The target is a glutaredoxin domain-containing protein from unclassified Candidatus Peregrinibacteria, possibly a single domain of it: MSIDLYTTPTCGYCKQLKAVLQEKKIAYVAHDVTTSEKDFNVMQEATNGGTSVPVTVIDKGTPKQQVAVGFDDAMALLKLS

The starting design is an 80-residue minibinder: PNLSYSDEELRRFIKRHFRFLRLAQERPEEAAREYLREGFDVDEALRALEELKRKMPGFRDFFERFERMVREVRERRRRQ

Modelled complex:
């Protein structure tokens, strides 16, 4: 299972989600979409134009890929709520 | 006047301006100098940014930093 987070530096829920994953020792890769057009576009494509961060992508680029928009949906998708 | 933007037009605006959106986060003075030199339509940019902030509230801070830079460019043009 891979976890990719799409975040911004000023996003409080992004920091909170990272803290939860770190506490639970769950590996993830974070992407700052404000500094990478590629990552911004990947996030937009995955969410079909999503308007919020964090965006959590599980098993990126596979047929099993799942996407959550926002902190609460990410917690639910990861079964941490 | 109020300008209605499609989602695709706003995505094209982001793509066209991404270098400045990024630069305004870290180096707003440099972004302003470069944006002024390029001669972009600042009033059009401010209208698009107002719509982007409304439609993409999770990215408000990202757009606001660029918006502040664009307003500075508009002020500099008025002094020229």
């Amino acid at each position: 299972m891979s976890i990719d987070l799409y975040t911004t530096p000023t996003c409080g829920y992004c920091k909170q989600l990272k803290a939860v994953l770190q506490e639970k020792k769950i590996a993830y890769v974070a992407h700052d979409v404000t500094t990478s057009e590629k990552d911004f576009n990947v996030m937009q494509e995955a969410t079909n134009g999503g308007t919020s961060v964090p965006v959590t992508v599980i098993d990126k680029g596979t047929p099993k890929q799942q996407v959550a928009v926002g902190f609460d949906d990410a917690m639910a998708l990861l079964k941490l709520s | 006047p109020n300008l209605s933007y499609s989602d695709e037009e706003l995505r094209r605006f982001i793509k066209r301006h991404f270098r400045f959106l990024r630069l305004a986060q870290e180096r707003p003075e440099e972004a302003a100098r470069e944006y002024l030199r390029e001669g972009f339509d600042v009033d059009e940019a401010l209208r698009a940014l107002e719509e982007l902030k409304r439609k993409m509230p999770g990215f408000r801070d990202f757009f606001e930093r660029f918006e502040r830079m664009v307003r500075e460019v508009r002020e500099r043009r008025r002094r020229q």

The site combines a target helix bearing E37, F40 and M43 with threonine-rich loops. From the binder's helix 1, I14 and F18 lie against target F40, with F18 also reaching S36 and E37, and R22 meets target T35. From helix 4, F59 sits among target T8, F40, M43, T51, S52 and V53, F62 rests on target T34, and G58 and D61 hydrogen-bond to target T51 and T10, respectively. All structures, and all judgments of whether a change helps or harms binding, come from computation rather than measurement.

The first step, F59→Y, scores below the starting design. The ring keeps target T8, F40 and V53 and gains V33, but leaves M43, T51 and S52. The hydrogen bonds from binder G58 and D61 also disappear, although binder R11 gains contacts with target Q44 and G49. The added hydroxyl probably suits this largely nonpolar pocket poorly, and F59 stays.

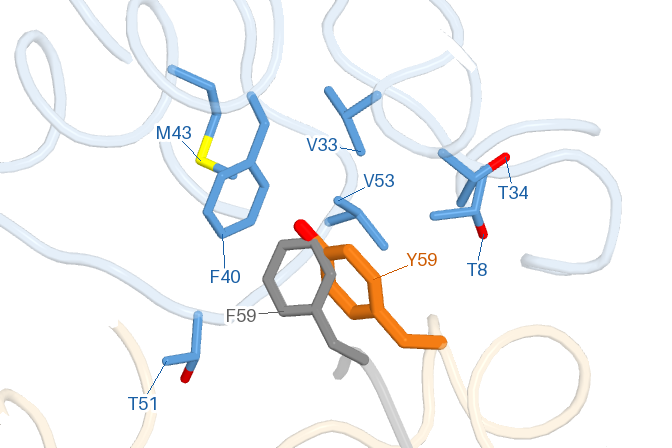
F59→Y among target T8, F40, M43 and V53, with the old side chain gray, the new one orange and target residues blue. In every panel, a dashed line is a polar contact in that particular model; some don't hold up in repeat predictions, and the text doesn't count them.

K15→H with F62→S has a positive predicted effect and becomes the running best. On helix 1, the lysine only grazed target E37, whereas histidine hydrogen-bonds to it and sets its ring against F40. The small S62 still contacts target T34, and binder Q25 now hydrogen-bonds to that threonine twice, once through the target backbone. Binder F18 gains target T35, while F59 loses M43 and T51 and G58 loses its bond to T51. The new polar contacts plausibly outweigh these losses, but neither change can be credited alone.

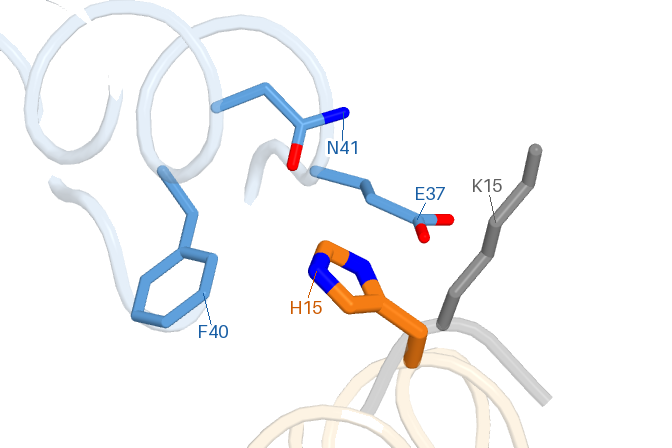
K15→H beside target E37, F40 and N41.

E51→Q, on binder helix 3, scores about level with the running best and is not kept. Neither side chain makes a lasting contact with the target, so the charge appears to matter little here.

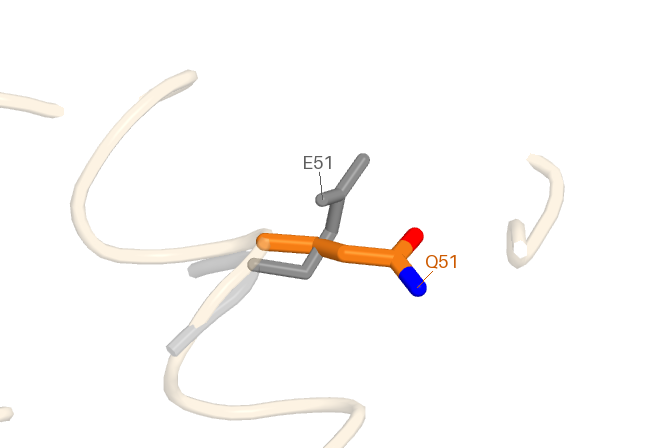
E51→Q, with no target residue close enough to draw.

The calculation strongly disfavors R22→H with Q25→N, and yields no reliable binding mode. Previously, R22 lay against target T35 and Q25 hydrogen-bonded to T34. Both replacements are shorter, so this part of helix 1 may no longer reach the threonine loop.

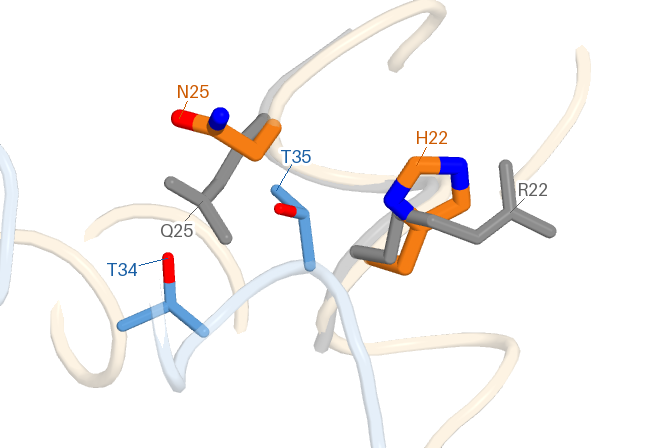
R22→H and Q25→N near target T34 and T35, with the variant overlaid on the earlier pose.

R11→D with F18→Q scores far below the running best, and the binder cannot be placed with confidence. R11 touched target Q44, while F18 spanned target T34 through E37 as well as F40. Losing that broad aromatic surface is a likely cause, though the charge reversal at position 11 may contribute.

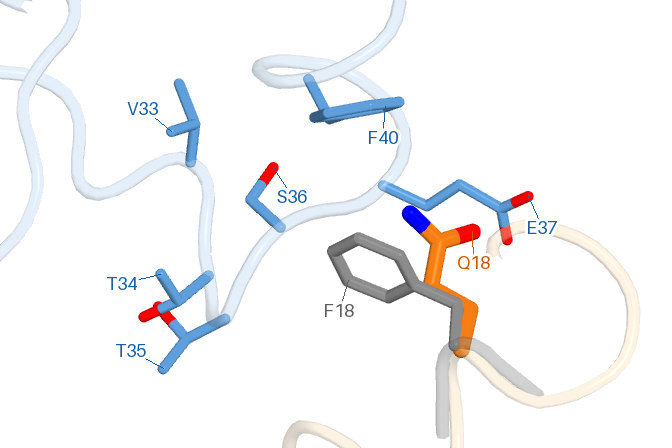
F18→Q against target V33 through E37 and F40, with the variant overlaid on the earlier pose.

For S62→D alone, the predicted effect is strongly negative, leaving the complex uncertain. Serine sat against target T34, as the much larger phenylalanine once did, so bulk is an unlikely explanation. More probably, a carboxylate is costly to shield from water here.

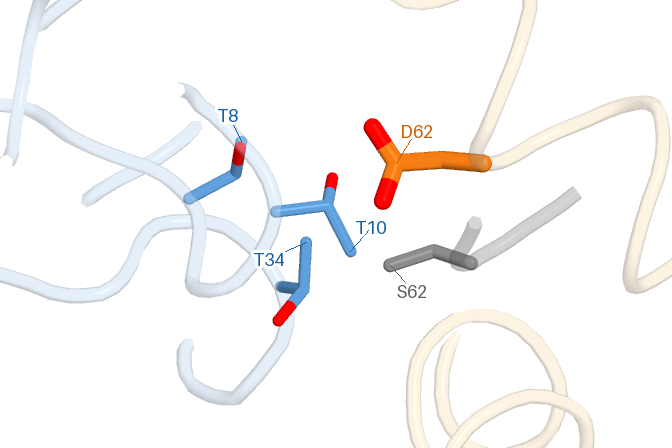
S62→D near target T8, T10 and T34.

Pairing F18→L with Q25→N is heavily disfavored by the calculation, with no dependable docking. Leucine preserves hydrophobicity but lacks the flat ring that covered target F40 and the neighboring loop. Since the residue bonded to target T34 is shortened too, the loss cannot be assigned to either change.

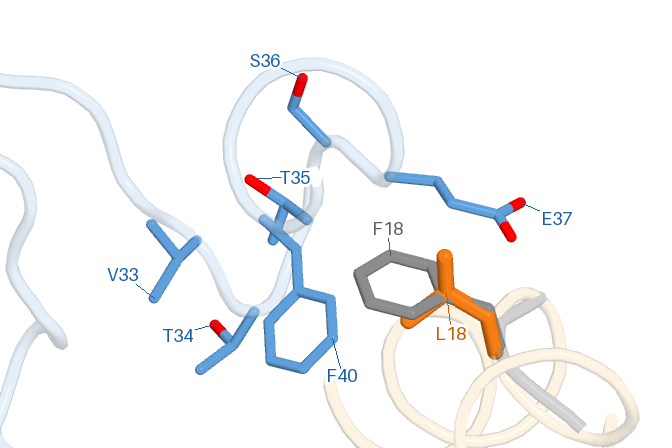
F18→L beside target T34 through E37 and F40, superposed on the earlier pose.

F18→Q with L21→M also scores far below the running best and has no well-defined placement. Binder L21 only brushed target T34, so replacing the extensively engaged F18 with a polar side chain is the likelier cause.

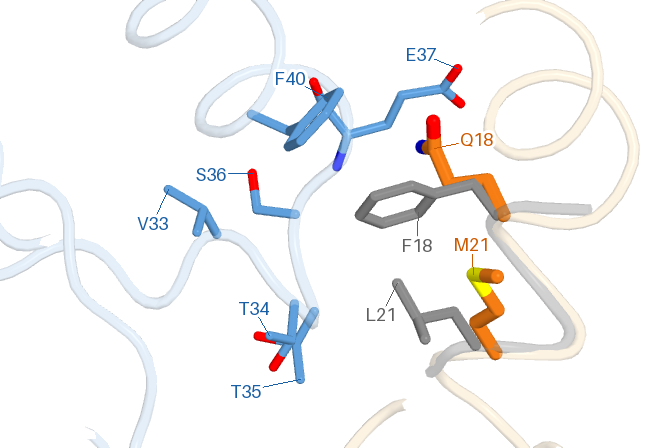
F18→Q and L21→M near target T34 through E37 and F40, superposed on the earlier pose.

The next step combines I14→L with H15→K, and its predicted effect is sharply negative. Leucine still meets target F40, but lysine gives up the histidine's contact with F40 and its hydrogen bond to E37. Binder Q25 also loses both bonds to target T34, and F59 loses V53. The pattern suggests that H15 helps seat the whole helix, although the altered branching at position 14 could share responsibility.

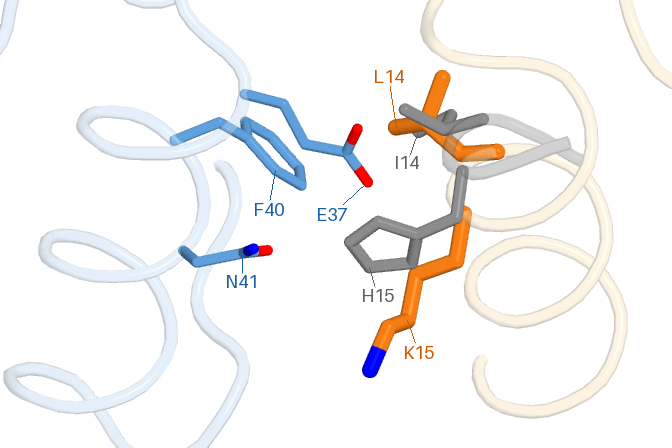
H15→K and I14→L beside target E37, F40 and N41.

F18→Y with D61→N falls far below the running best, and no trustworthy complex emerges. Tyrosine retains the ring but adds a hydroxyl where F18 fitted against the target loop and helix. Asparagine removes the charge from a residue that touched target T10. Either could be the problem.

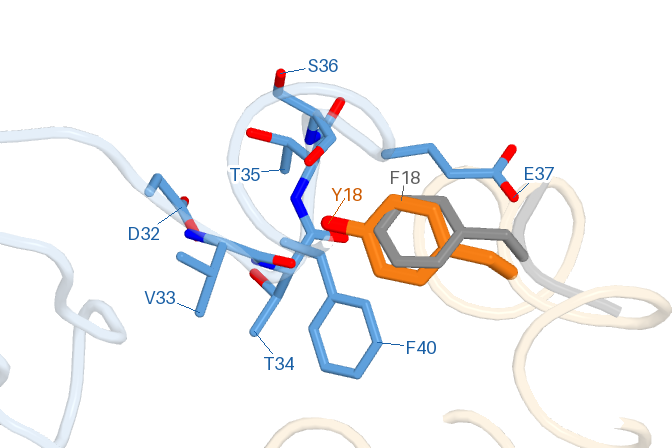
F18→Y near target D32 through E37 and F40, with the variant laid over the earlier pose.

On its own, Q25→N is strongly disfavored by the calculation. Glutamine made two hydrogen bonds to target T34, whereas asparagine holds no lasting target contact. The amide is the same but the chain is one methylene shorter, which points to reach as the requirement. This change could account for much of the loss in both earlier pairs containing it.

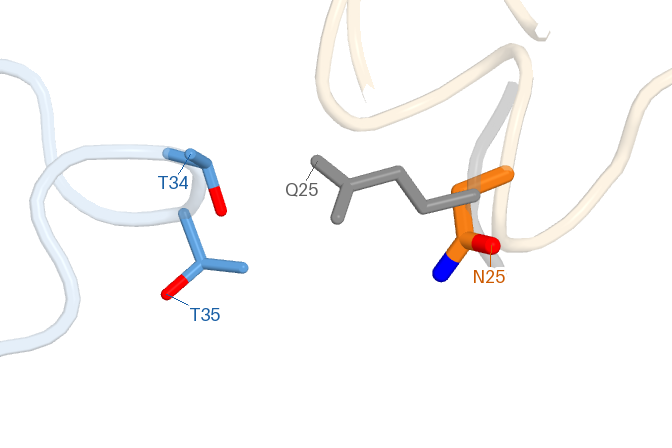
Q25→N opposite target T34 and T35.

A48→V scores above the running best and is carried forward. This helix 3 position makes no persistent target contact before or after, so the interface contacts do not explain the gain. Valine may improve packing within the binder.

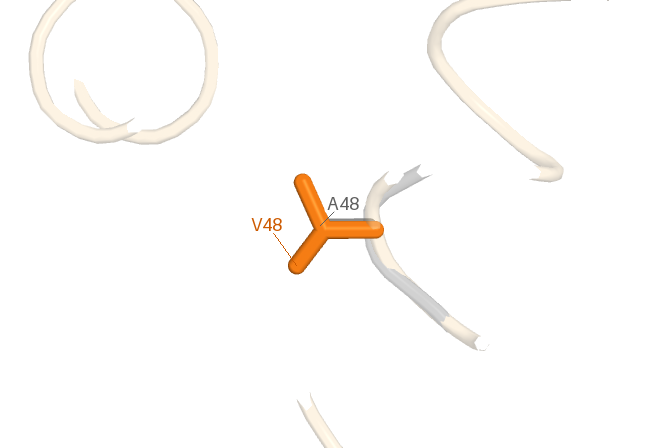
A48→V, with no target residue near enough to show.

E51→Q with K55→L has a large negative predicted effect. On helix 3, position 51 stays clear of the target, and position 55 only skims target T51 with either side chain. Binder H15, however, loses its contact with target F40. Because E51→Q was earlier neutral alone, suspicion falls on K55→L, perhaps acting indirectly.

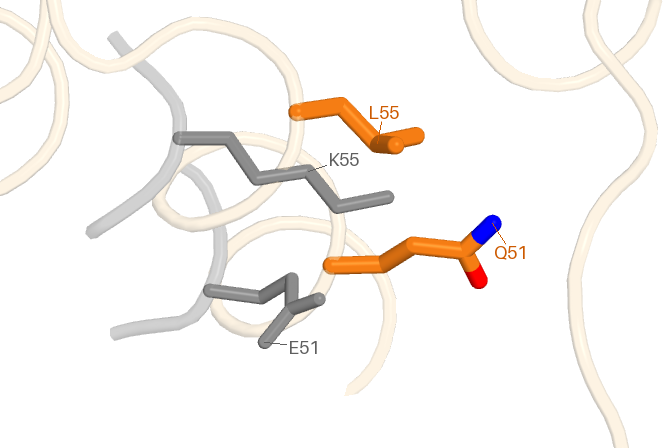
K55→L and E51→Q, with no target residue within drawing range.

Combining L3→S with K55→L likewise scores far below the running best. Position 3, in a binder loop, has no regular target contact, and position 55 remains marginal to target T51. The contacts offer no explanation, but K55→L is common to both losses.

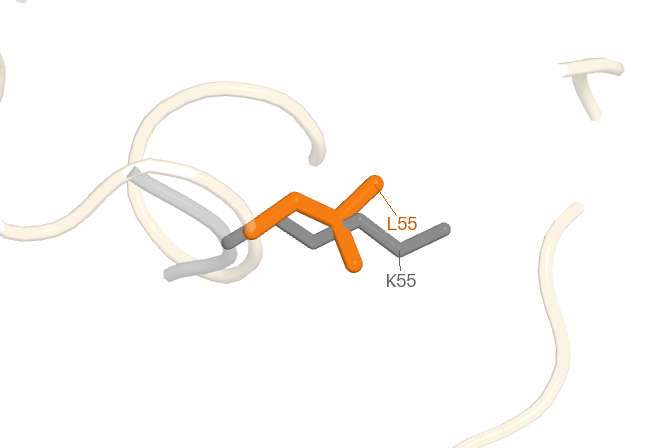
K55→L, with no target residue close enough to appear.

The calculation heavily disfavors F18→V with D61→K and settles on no clear binding mode. Valine is probably too small to cover the stretch from target T34 to F40. Lysine, meanwhile, puts a longer, oppositely charged side chain where aspartate met target T10.

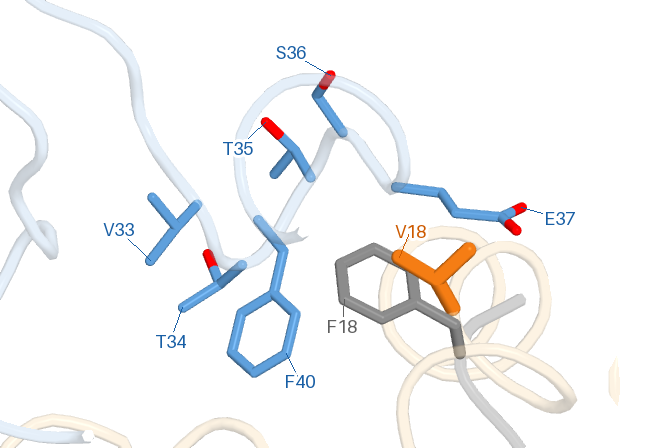
F18→V facing target V33 through E37 and F40.

For F18→E with L21→W, the predicted effect is again strongly negative, and the placement is unreliable. Glutamate would bring a negative charge next to target E37 and the nonpolar F40. Tryptophan may also crowd target T34, which leucine only just reached.

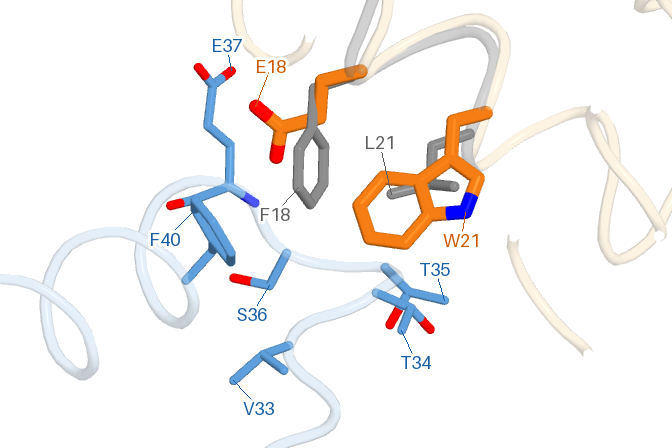
F18→E and L21→W near target T34 through E37 and F40, overlaid on the earlier pose.

I14→F with F59→L scores far below the running best, without a credible docked structure. Both original residues touched target F40, and F59 also met T8, V33, T34 and V53. A ring at position 14 may crowd F40 while leucine underfills the pocket, but the two effects cannot be separated.

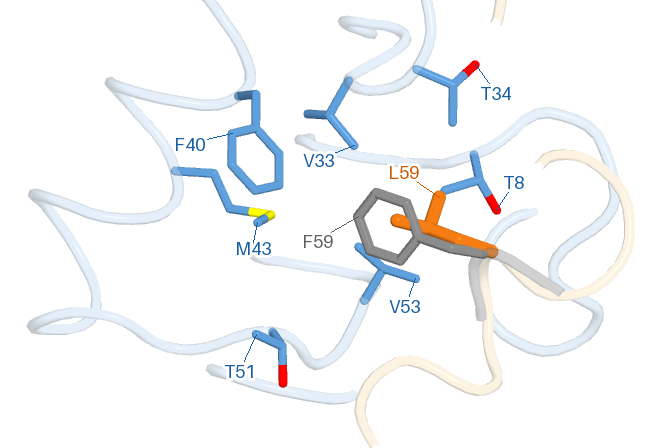
F59→L among target T8, V33, F40 and V53, overlaid on the earlier pose.

Q25→D with D61→Q is strongly disfavored by the calculation, and the binder's position becomes uncertain. Aspartate is as short as asparagine and lacks the amide's hydrogen-bond donor, so it probably cannot reproduce the bonds to target T34. The effect of glutamine beside target T10 is not isolated.

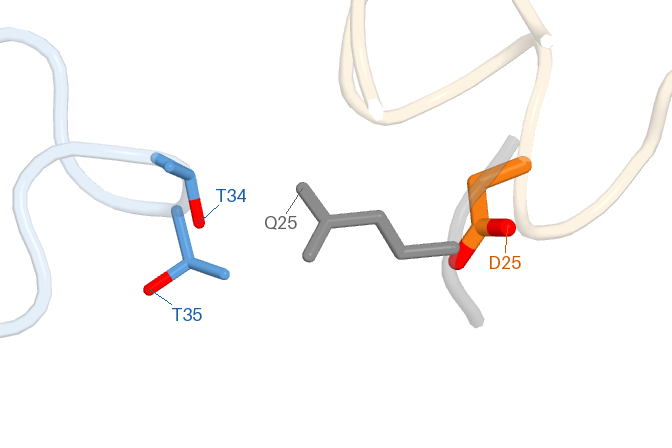
Q25→D beside target T34 and T35.

L21→M with E29→R has a positive predicted effect, and both changes are kept. Methionine gives up leucine's faint contact with target T34, and position 29, on helix 2, makes no sustained target contact with either charge. The contacts do not account for the gain, which might reflect the binder's own packing or overall charge.

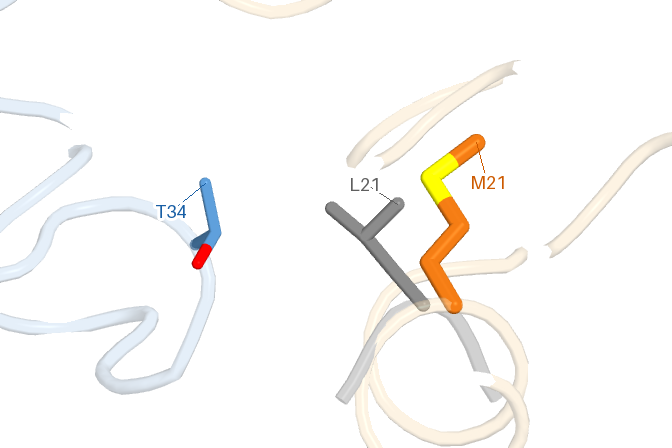
L21→M near target T34.

The overall best design carries K15→H, L21→M, E29→R, A48→V and F62→S. It scores far above the start, and its interface is predicted with confidence: PNLSYSDEELRRFIHRHFRFMRLAQERPREAAREYLREGFDVDEALRVLEELKRKMPGFRDSFERFERMVREVRERRRRQ

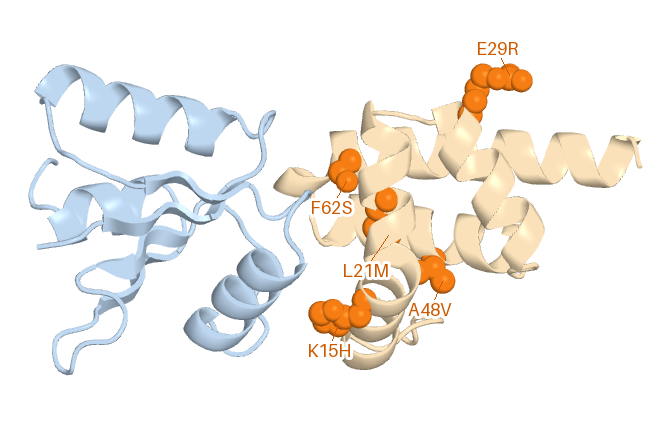
The final complex, with the target pale blue, the binder pale orange and side chains that differ from the start as orange spheres.

The predictions favor a binder that surrounds target F40 with I14, H15, F18 and F59 while holding the T34 loop through hydrogen bonds. Phenylalanine is preferred at position 59, and apparently at 18, where every replacement scored far lower, though always alongside another change. Histidine at 15 offers both a ring for target F40 and a bond to E37. Position 25 calls for an amide with glutamine's reach to target T34, and a small, neutral serine suits position 62. Around the edge, binder R22, M56 and D61 contact target T35, T51 and T10, respectively, and the G58 backbone hydrogen-bonds to target T8.

Away from these contacts, the calculation favors valine at 48 and methionine at 21 together with arginine at 29. It argues against shortening Q25, adding a hydroxyl at 59 or placing aspartate at 62, and, less directly, against replacing F18 or exchanging K55 for leucine.